The target is a YugN family protein from Cohnella.

Target sequence: MLLENTGLVGVRSDLGHLDDSCDKLGFVRWQWEYRRATYDLKLHDRPSGNDYFLRMATRAIEGKLENPDAVLEIESVYIGRATFPHGMEYESKIPDAVMGIANQRMQELKKLLS

Starting minibinder sequence: SLRKIEFFPPHGGLTVILPAESEEEIKEIGLLFEEMIEEFKEKLKDLPLGSKERKKVIKEIIKKYEKKFEELMKKLGRNEKPELEVFNEDLRFF

All structures and binding changes described here were predicted by computation, and none was measured in the lab.

## Mutant 1

K27R/E34Q, in the binder's first helix, was predicted to leave binding essentially unchanged. K27 had rested against target F84, whereas arginine only grazed F84 and P85. Glutamine at position 34 kept the glutamate's hydrogen bond to target H86 and packed against that histidine instead of P85, suggesting that the bond did not need a negative charge. The starting design remained the current lead.

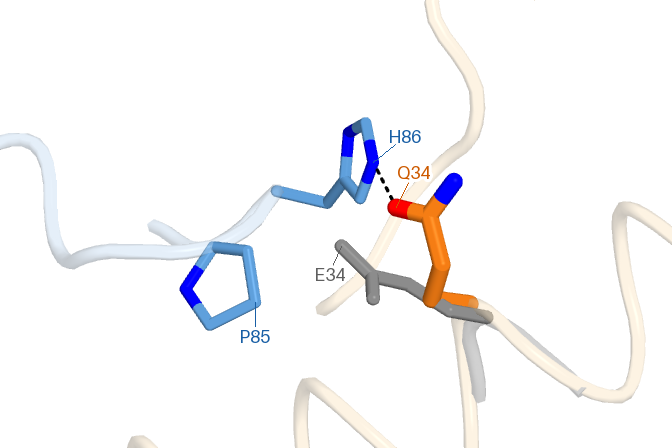
E34Q beside target P85 and H86, with the old side chain in gray, the new one in orange and target residues in blue. Dashes in these pictures mark polar contacts in a single prediction; only those that persist from model to model count as bonds in the text.

## Mutant 2

E23I was predicted to weaken binding. E23, in the first helix, had formed a salt bridge with target R81, which a hydrocarbon side chain cannot do. The mutant could not be placed reliably on the target, so its contacts were unknown, but losing that charge pair was the likely cause. It was not kept.

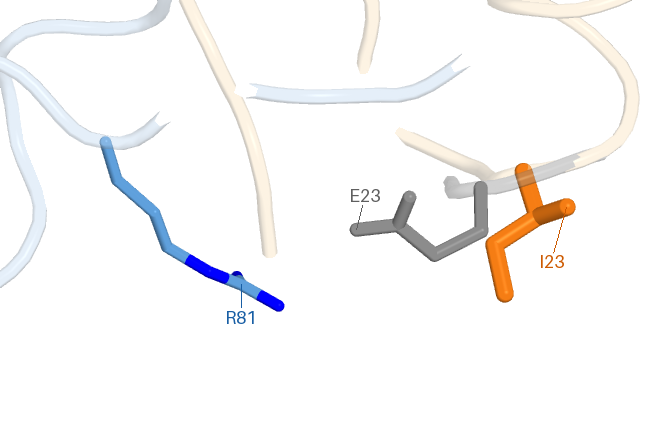
E23I with target R81.

## Mutant 3

The loop substitutions L2V/F87I/R92N were predicted to be harmful. L2 had made no consistent contact, but F87 had packed against target W32, and R92 had hydrogen bonds to target Q31 and Y34 and a salt bridge to E66. No dependable model of the complex emerged. Smaller side chains may have fallen short of these partners, though no single substitution could be blamed, and all were discarded.

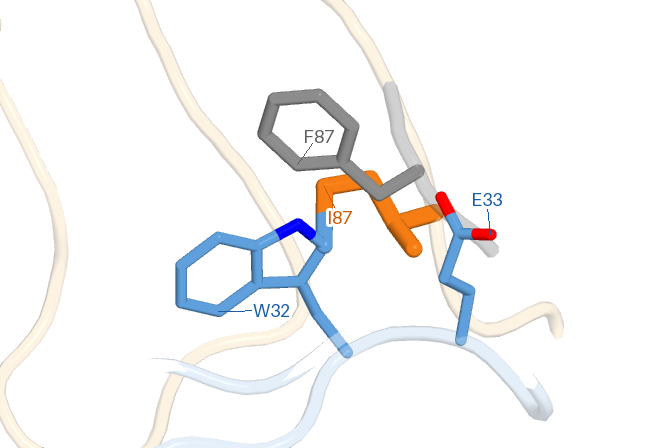
F87I with target W32 and E33.

## Mutant 4

F7Y/E34L was predicted to strengthen binding. In the first strand, tyrosine merely brushed target H86 and G87, as phenylalanine had. In the helix, leucine gave up the hydrogen bond to target H86 but still packed against P85. A nonpolar side chain may have suited the proline ring better than a carboxylate, although the two substitutions were not tested separately. This mutant became the current lead.

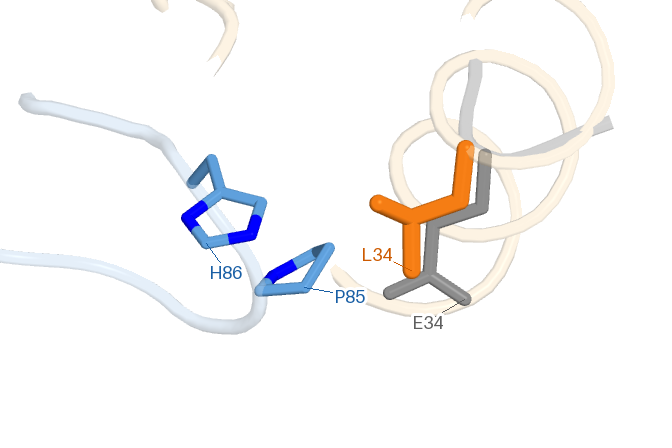
E34L with target P85 and H86.

## Mutant 5

H11M/F33M/F93N was predicted to strengthen binding greatly. Loop residue H11 had only skimmed target W30, while M11 formed a hydrogen bond through its backbone to target Q31. In the helix, M33 reached target P85, where F33 had lacked a stable contact. N93, in a loop, lost the phenylalanine's packing against target W32.

Neighboring residues shifted too. Binder Y7 settled against target P85 and G87, and binder F8 traded packing on W30 and H86 for a backbone hydrogen bond to W30, while binder E6 lost its salt bridge to target R55. The gain may have come from a better seating of this whole segment. All three substitutions were carried forward.

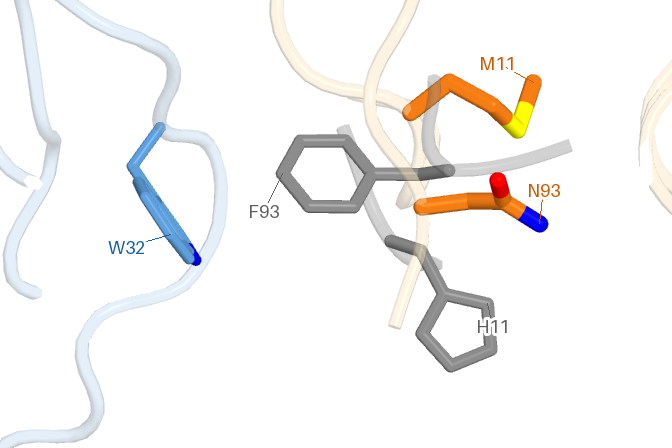
F93N and H11M, shown with target W32.

## Mutant 6

P10E/G12F was predicted to be very harmful. Loop residue P10 had packed against target W30 and H86, but glutamate retained only W30. G12 had lain lightly against target Q31, W32 and E33, and phenylalanine found no lasting contact. Backbone hydrogen bonds also vanished, from binder F8 to target W30 and from binder P9 and M11 to Q31. Proline restricts a backbone and glycine permits unusual turns, so replacing both probably reshaped the loop. Neither substitution was kept.

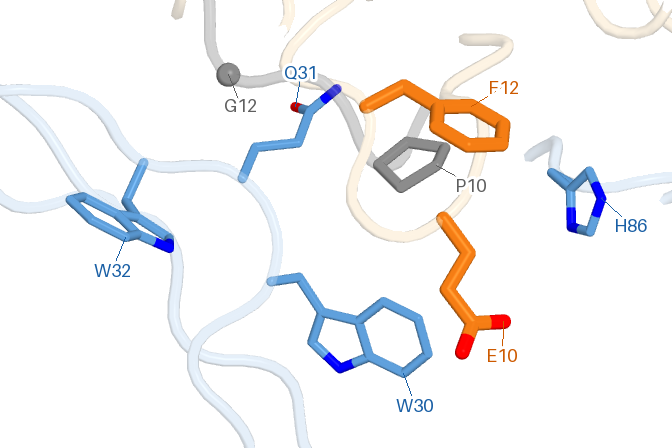
P10E and G12F with target W30, Q31, W32 and H86.

## Mutant 7

On its own, I29M was predicted to be helpful. Neither side chain at this helix position made steady contact with the target, and elsewhere binder L31 and D90 stopped packing against target F84 and Y34, respectively. The contacts therefore did not explain the gain, though an effect on the binder's internal packing was possible. M29 joined the current lead.

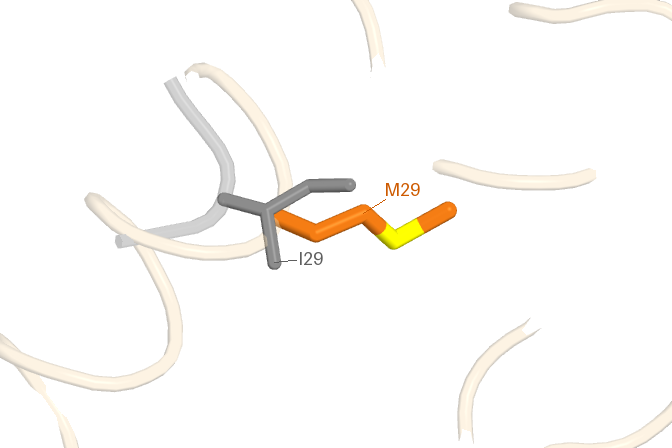
I29M, with no target residue close enough to be drawn.

## Mutant 8

E23A/R92Q was predicted to weaken binding sharply. Alanine removed the helix's salt bridge to target R81, and nearby binder I26 came away from target T83. In the loop, glutamine lost the arginine's salt bridge to target E66 and its packing on W32, but stayed against E33 and Y34 and hydrogen-bonded to the Y34 backbone. New packing around target T83 to P85 evidently did not compensate. Given mutant 2, the loss of E23 was the stronger suspect. The current lead stood.

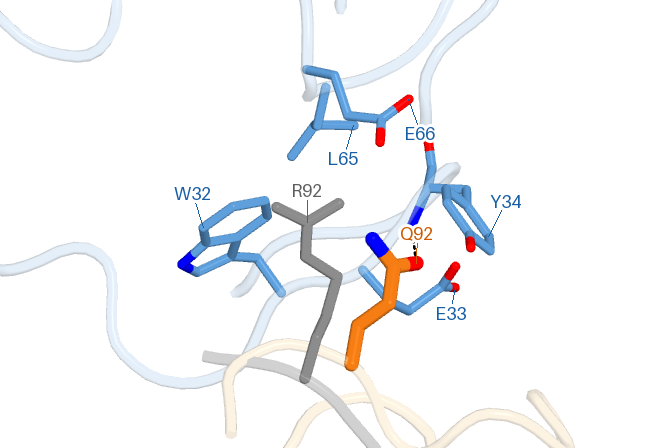
R92Q with target W32, E33, Y34, L65 and E66.

## Mutant 9

E6V/F87D was predicted to be harmful. Valine preserved the first strand's backbone hydrogen bond with target M88, but lost the glutamate's hydrogen bond and packing with target Y90. Loop residue F87 had by now come to lie against target R36, which aspartate hardly reached despite its complementary charge. Either shortened side chain could have been responsible, and both were dropped.

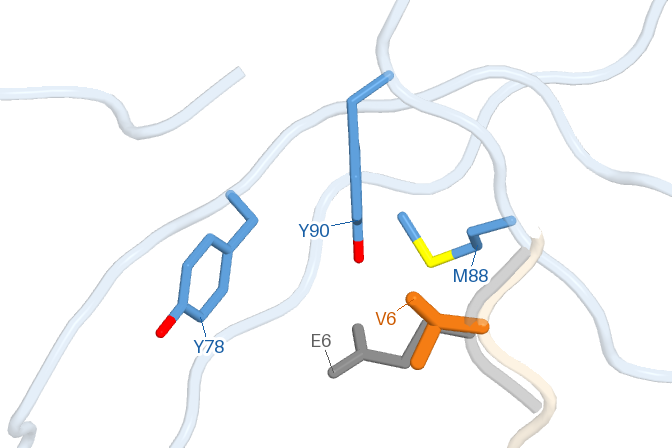
E6V with target Y78, M88 and Y90.

## Mutant 10

For R3A/E6R/G12L, binding was predicted to weaken greatly, and the mutant was set aside. Its position on the target was too uncertain to yield contacts. Alanine removed a strand side chain that had packed against target E91, albeit near the like-charged R81. Arginine replaced the glutamate that engaged target Y90, possibly bringing positive charge near target R55, and leucine may have crowded the glycine's place beside target Q31 to E33.

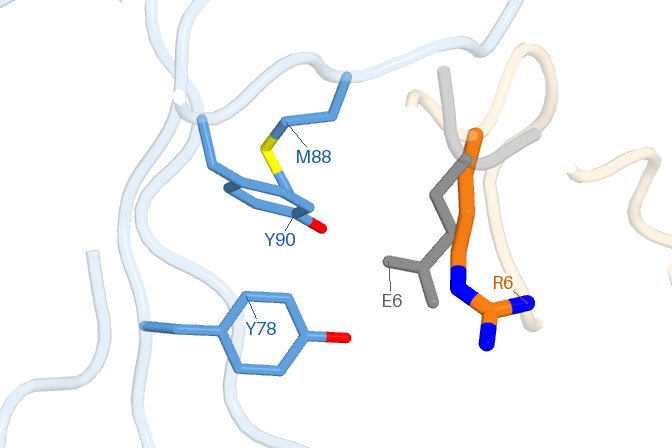
E6R laid onto the current lead's pose, with target Y78, M88 and Y90.

## Mutant 11

P10N/M33F/L34S was predicted to be strongly harmful. Like glutamate before it, asparagine at loop position 10 kept target W30 but lost H86, and the backbone hydrogen bond from binder F8 to W30 disappeared again. In the helix, F33 packed against target H86 instead of P85, and S34 hydrogen-bonded to H86 where leucine had grazed F84 and P85. Binder Y7 also left P85. A distorted loop and poorer coverage of P85 plausibly outweighed the new contacts, which included a restored salt bridge from binder E6 to target R55. The current lead was retained.

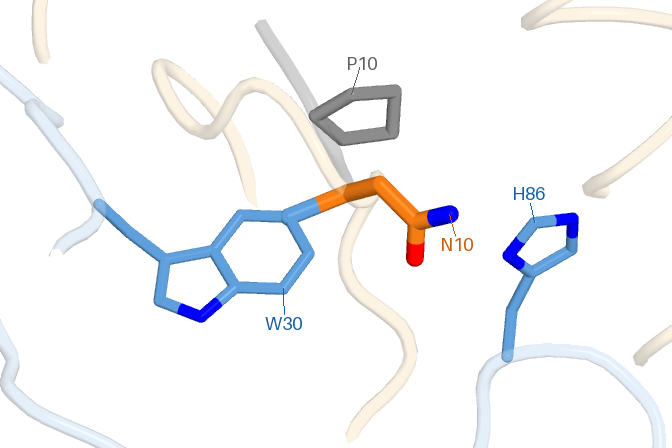
P10N with target W30 and H86.

## Mutant 12

The loop substitutions F8V/R92V were predicted to strengthen binding. V8 lost contact with target T38, but still packed against Q31 and R55 and kept the backbone hydrogen bonds to W30 and H86, so the aromatic ring appeared dispensable. V92 packed only against target E33, giving up W32, Y34 and the salt bridge to E66. Elsewhere, binder E6 regained its salt bridge to target R55 and binder F87 gained packing on E33, while binder D90 lost a hydrogen bond to Y34.

The smaller residues may have let their neighbors fit better. The result also suggested that losing the R92 salt bridge was not the main problem in mutants 3 and 8. Both valines entered the current lead.

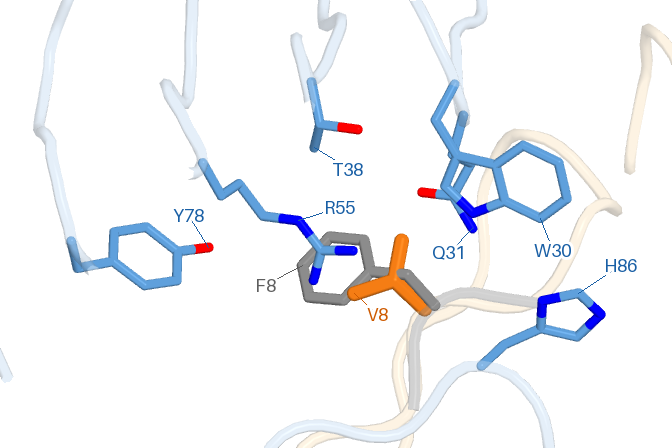
F8V with target W30, Q31, T38, R55, Y78 and H86.

## Mutant 13

A large weakening of binding was predicted for Y7L/I37F/F87E, which gave no trustworthy bound structure and was not pursued. Strand residue Y7 had covered target P85 and G87, helix residue I37 had just reached P85 and H86, and loop residue F87 had packed against E33 and R36. Losing the broad faces of both aromatic rings, or adding bulk at position 37, could have spoiled the fit.

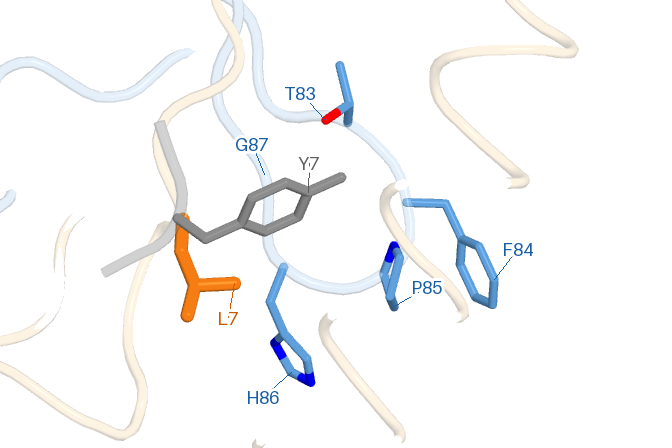
Y7L with target T83, F84, P85, H86 and G87.

## Mutant 14

E23A/N88D was predicted to be very harmful, with no reliable placement on the target. The helix again lost its partner for target R81. Loop residue N88 had packed against target E33 and hydrogen-bonded to it, whereas aspartate lacks the amide donor and would probably repel that glutamate. Both changes looked chemically unfavorable, and neither was adopted.

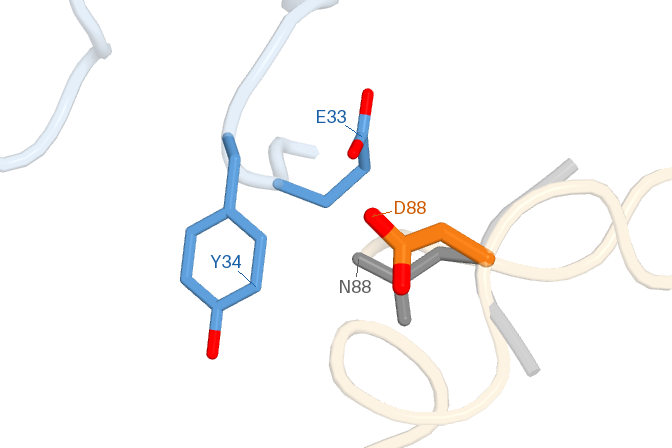
N88D laid onto the current lead's pose, with target E33 and Y34.

## Mutant 15

G12V/G30Q was predicted to weaken binding severely, and the current lead stayed. Both glycines had sat at the edge of contact, G12 in the loop beside target Q31 to E33 and G30 in the helix beside target F84 and P85. The modelled complex was too uncertain to inspect, but there may have been little room for a side chain at either site.

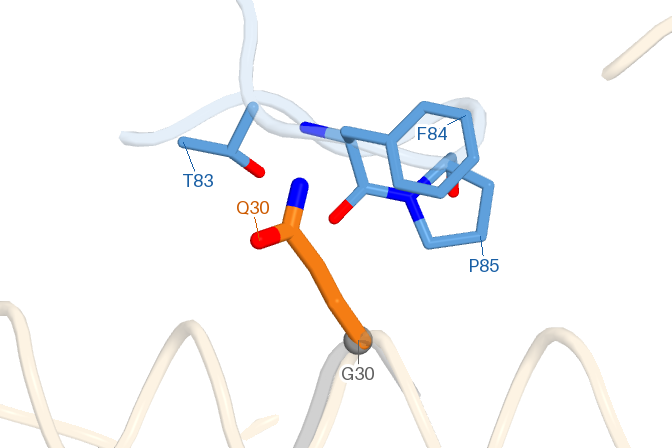
G30Q laid onto the current lead's pose, with target T83, F84 and P85.

## Mutant 16

K4A/L34Y was predicted to be harmless, but no more than that. At strand position 4, alanine brushed target M88 and E89 just as lysine had. In the helix, tyrosine packed against target F84 as leucine had, and binder I37 gained contact with P85. Position 34 apparently had room for either large side chain. The current lead was unchanged.

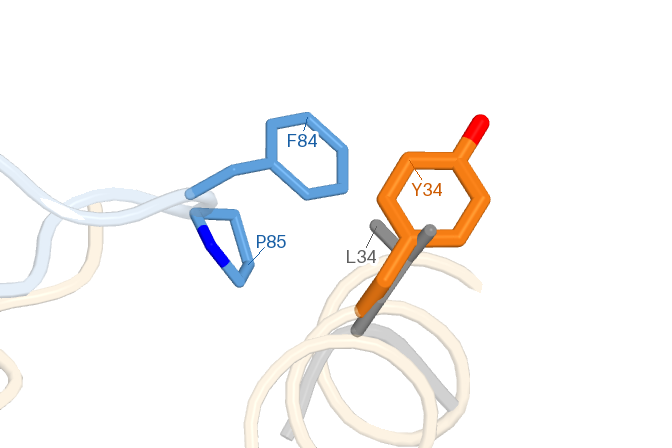
L34Y with target F84 and P85.

## What the predictions favor

The best design was mutant 12, carrying F7Y/F8V/H11M/I29M/F33M/E34L/R92V/F93N. It was predicted to bind far more strongly than the starting design, and its interface was modelled with confidence.

Final sequence: SLRKIEYVPPMGGLTVILPAESEEEIKEMGLLMLEMIEEFKEKLKDLPLGSKERKKVIKEIIKKYEKKFEELMKKLGRNEKPELEVFNEDLVNF

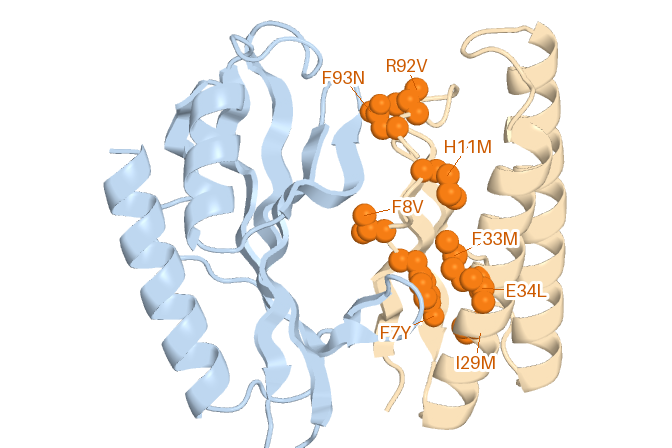
The final complex, with the target in pale blue, the binder in pale orange and side chains that differ from the start as orange spheres.

The predictions favor a binder whose first strand and following loop make backbone hydrogen bonds to target M88, H86, W30 and Q31. Glutamate at binder position 6 suits target R55 and Y90, valine suffices at 8, and M11 is compatible with the loop's backbone bonding. P10 and G12 appear worth preserving, since every mutant that replaced either fared much worse, although always with other substitutions present.

Around target T83 to G87, the predictions favor largely nonpolar packing from binder Y7, I26, M33 and a leucine or tyrosine at 34, perhaps with glycine at 30 leaving room. Methionine is preferred to isoleucine at 29, for reasons the contacts do not reveal. An acidic residue at 23, facing target R81, is the best-supported side-chain requirement, because its loss was predicted to be harmful even alone.

Near target E33 and R36, the models favor an aromatic residue at binder position 87 and a neutral hydrogen-bond donor at 88, while 92 and 93 tolerate smaller residues. The changes to avoid, on these predictions, are removing the charge at 23, replacing the glutamate at 6, adding acids at 87 or 88, and disturbing the proline and glycine of the loop that lies against target W30 and Q31.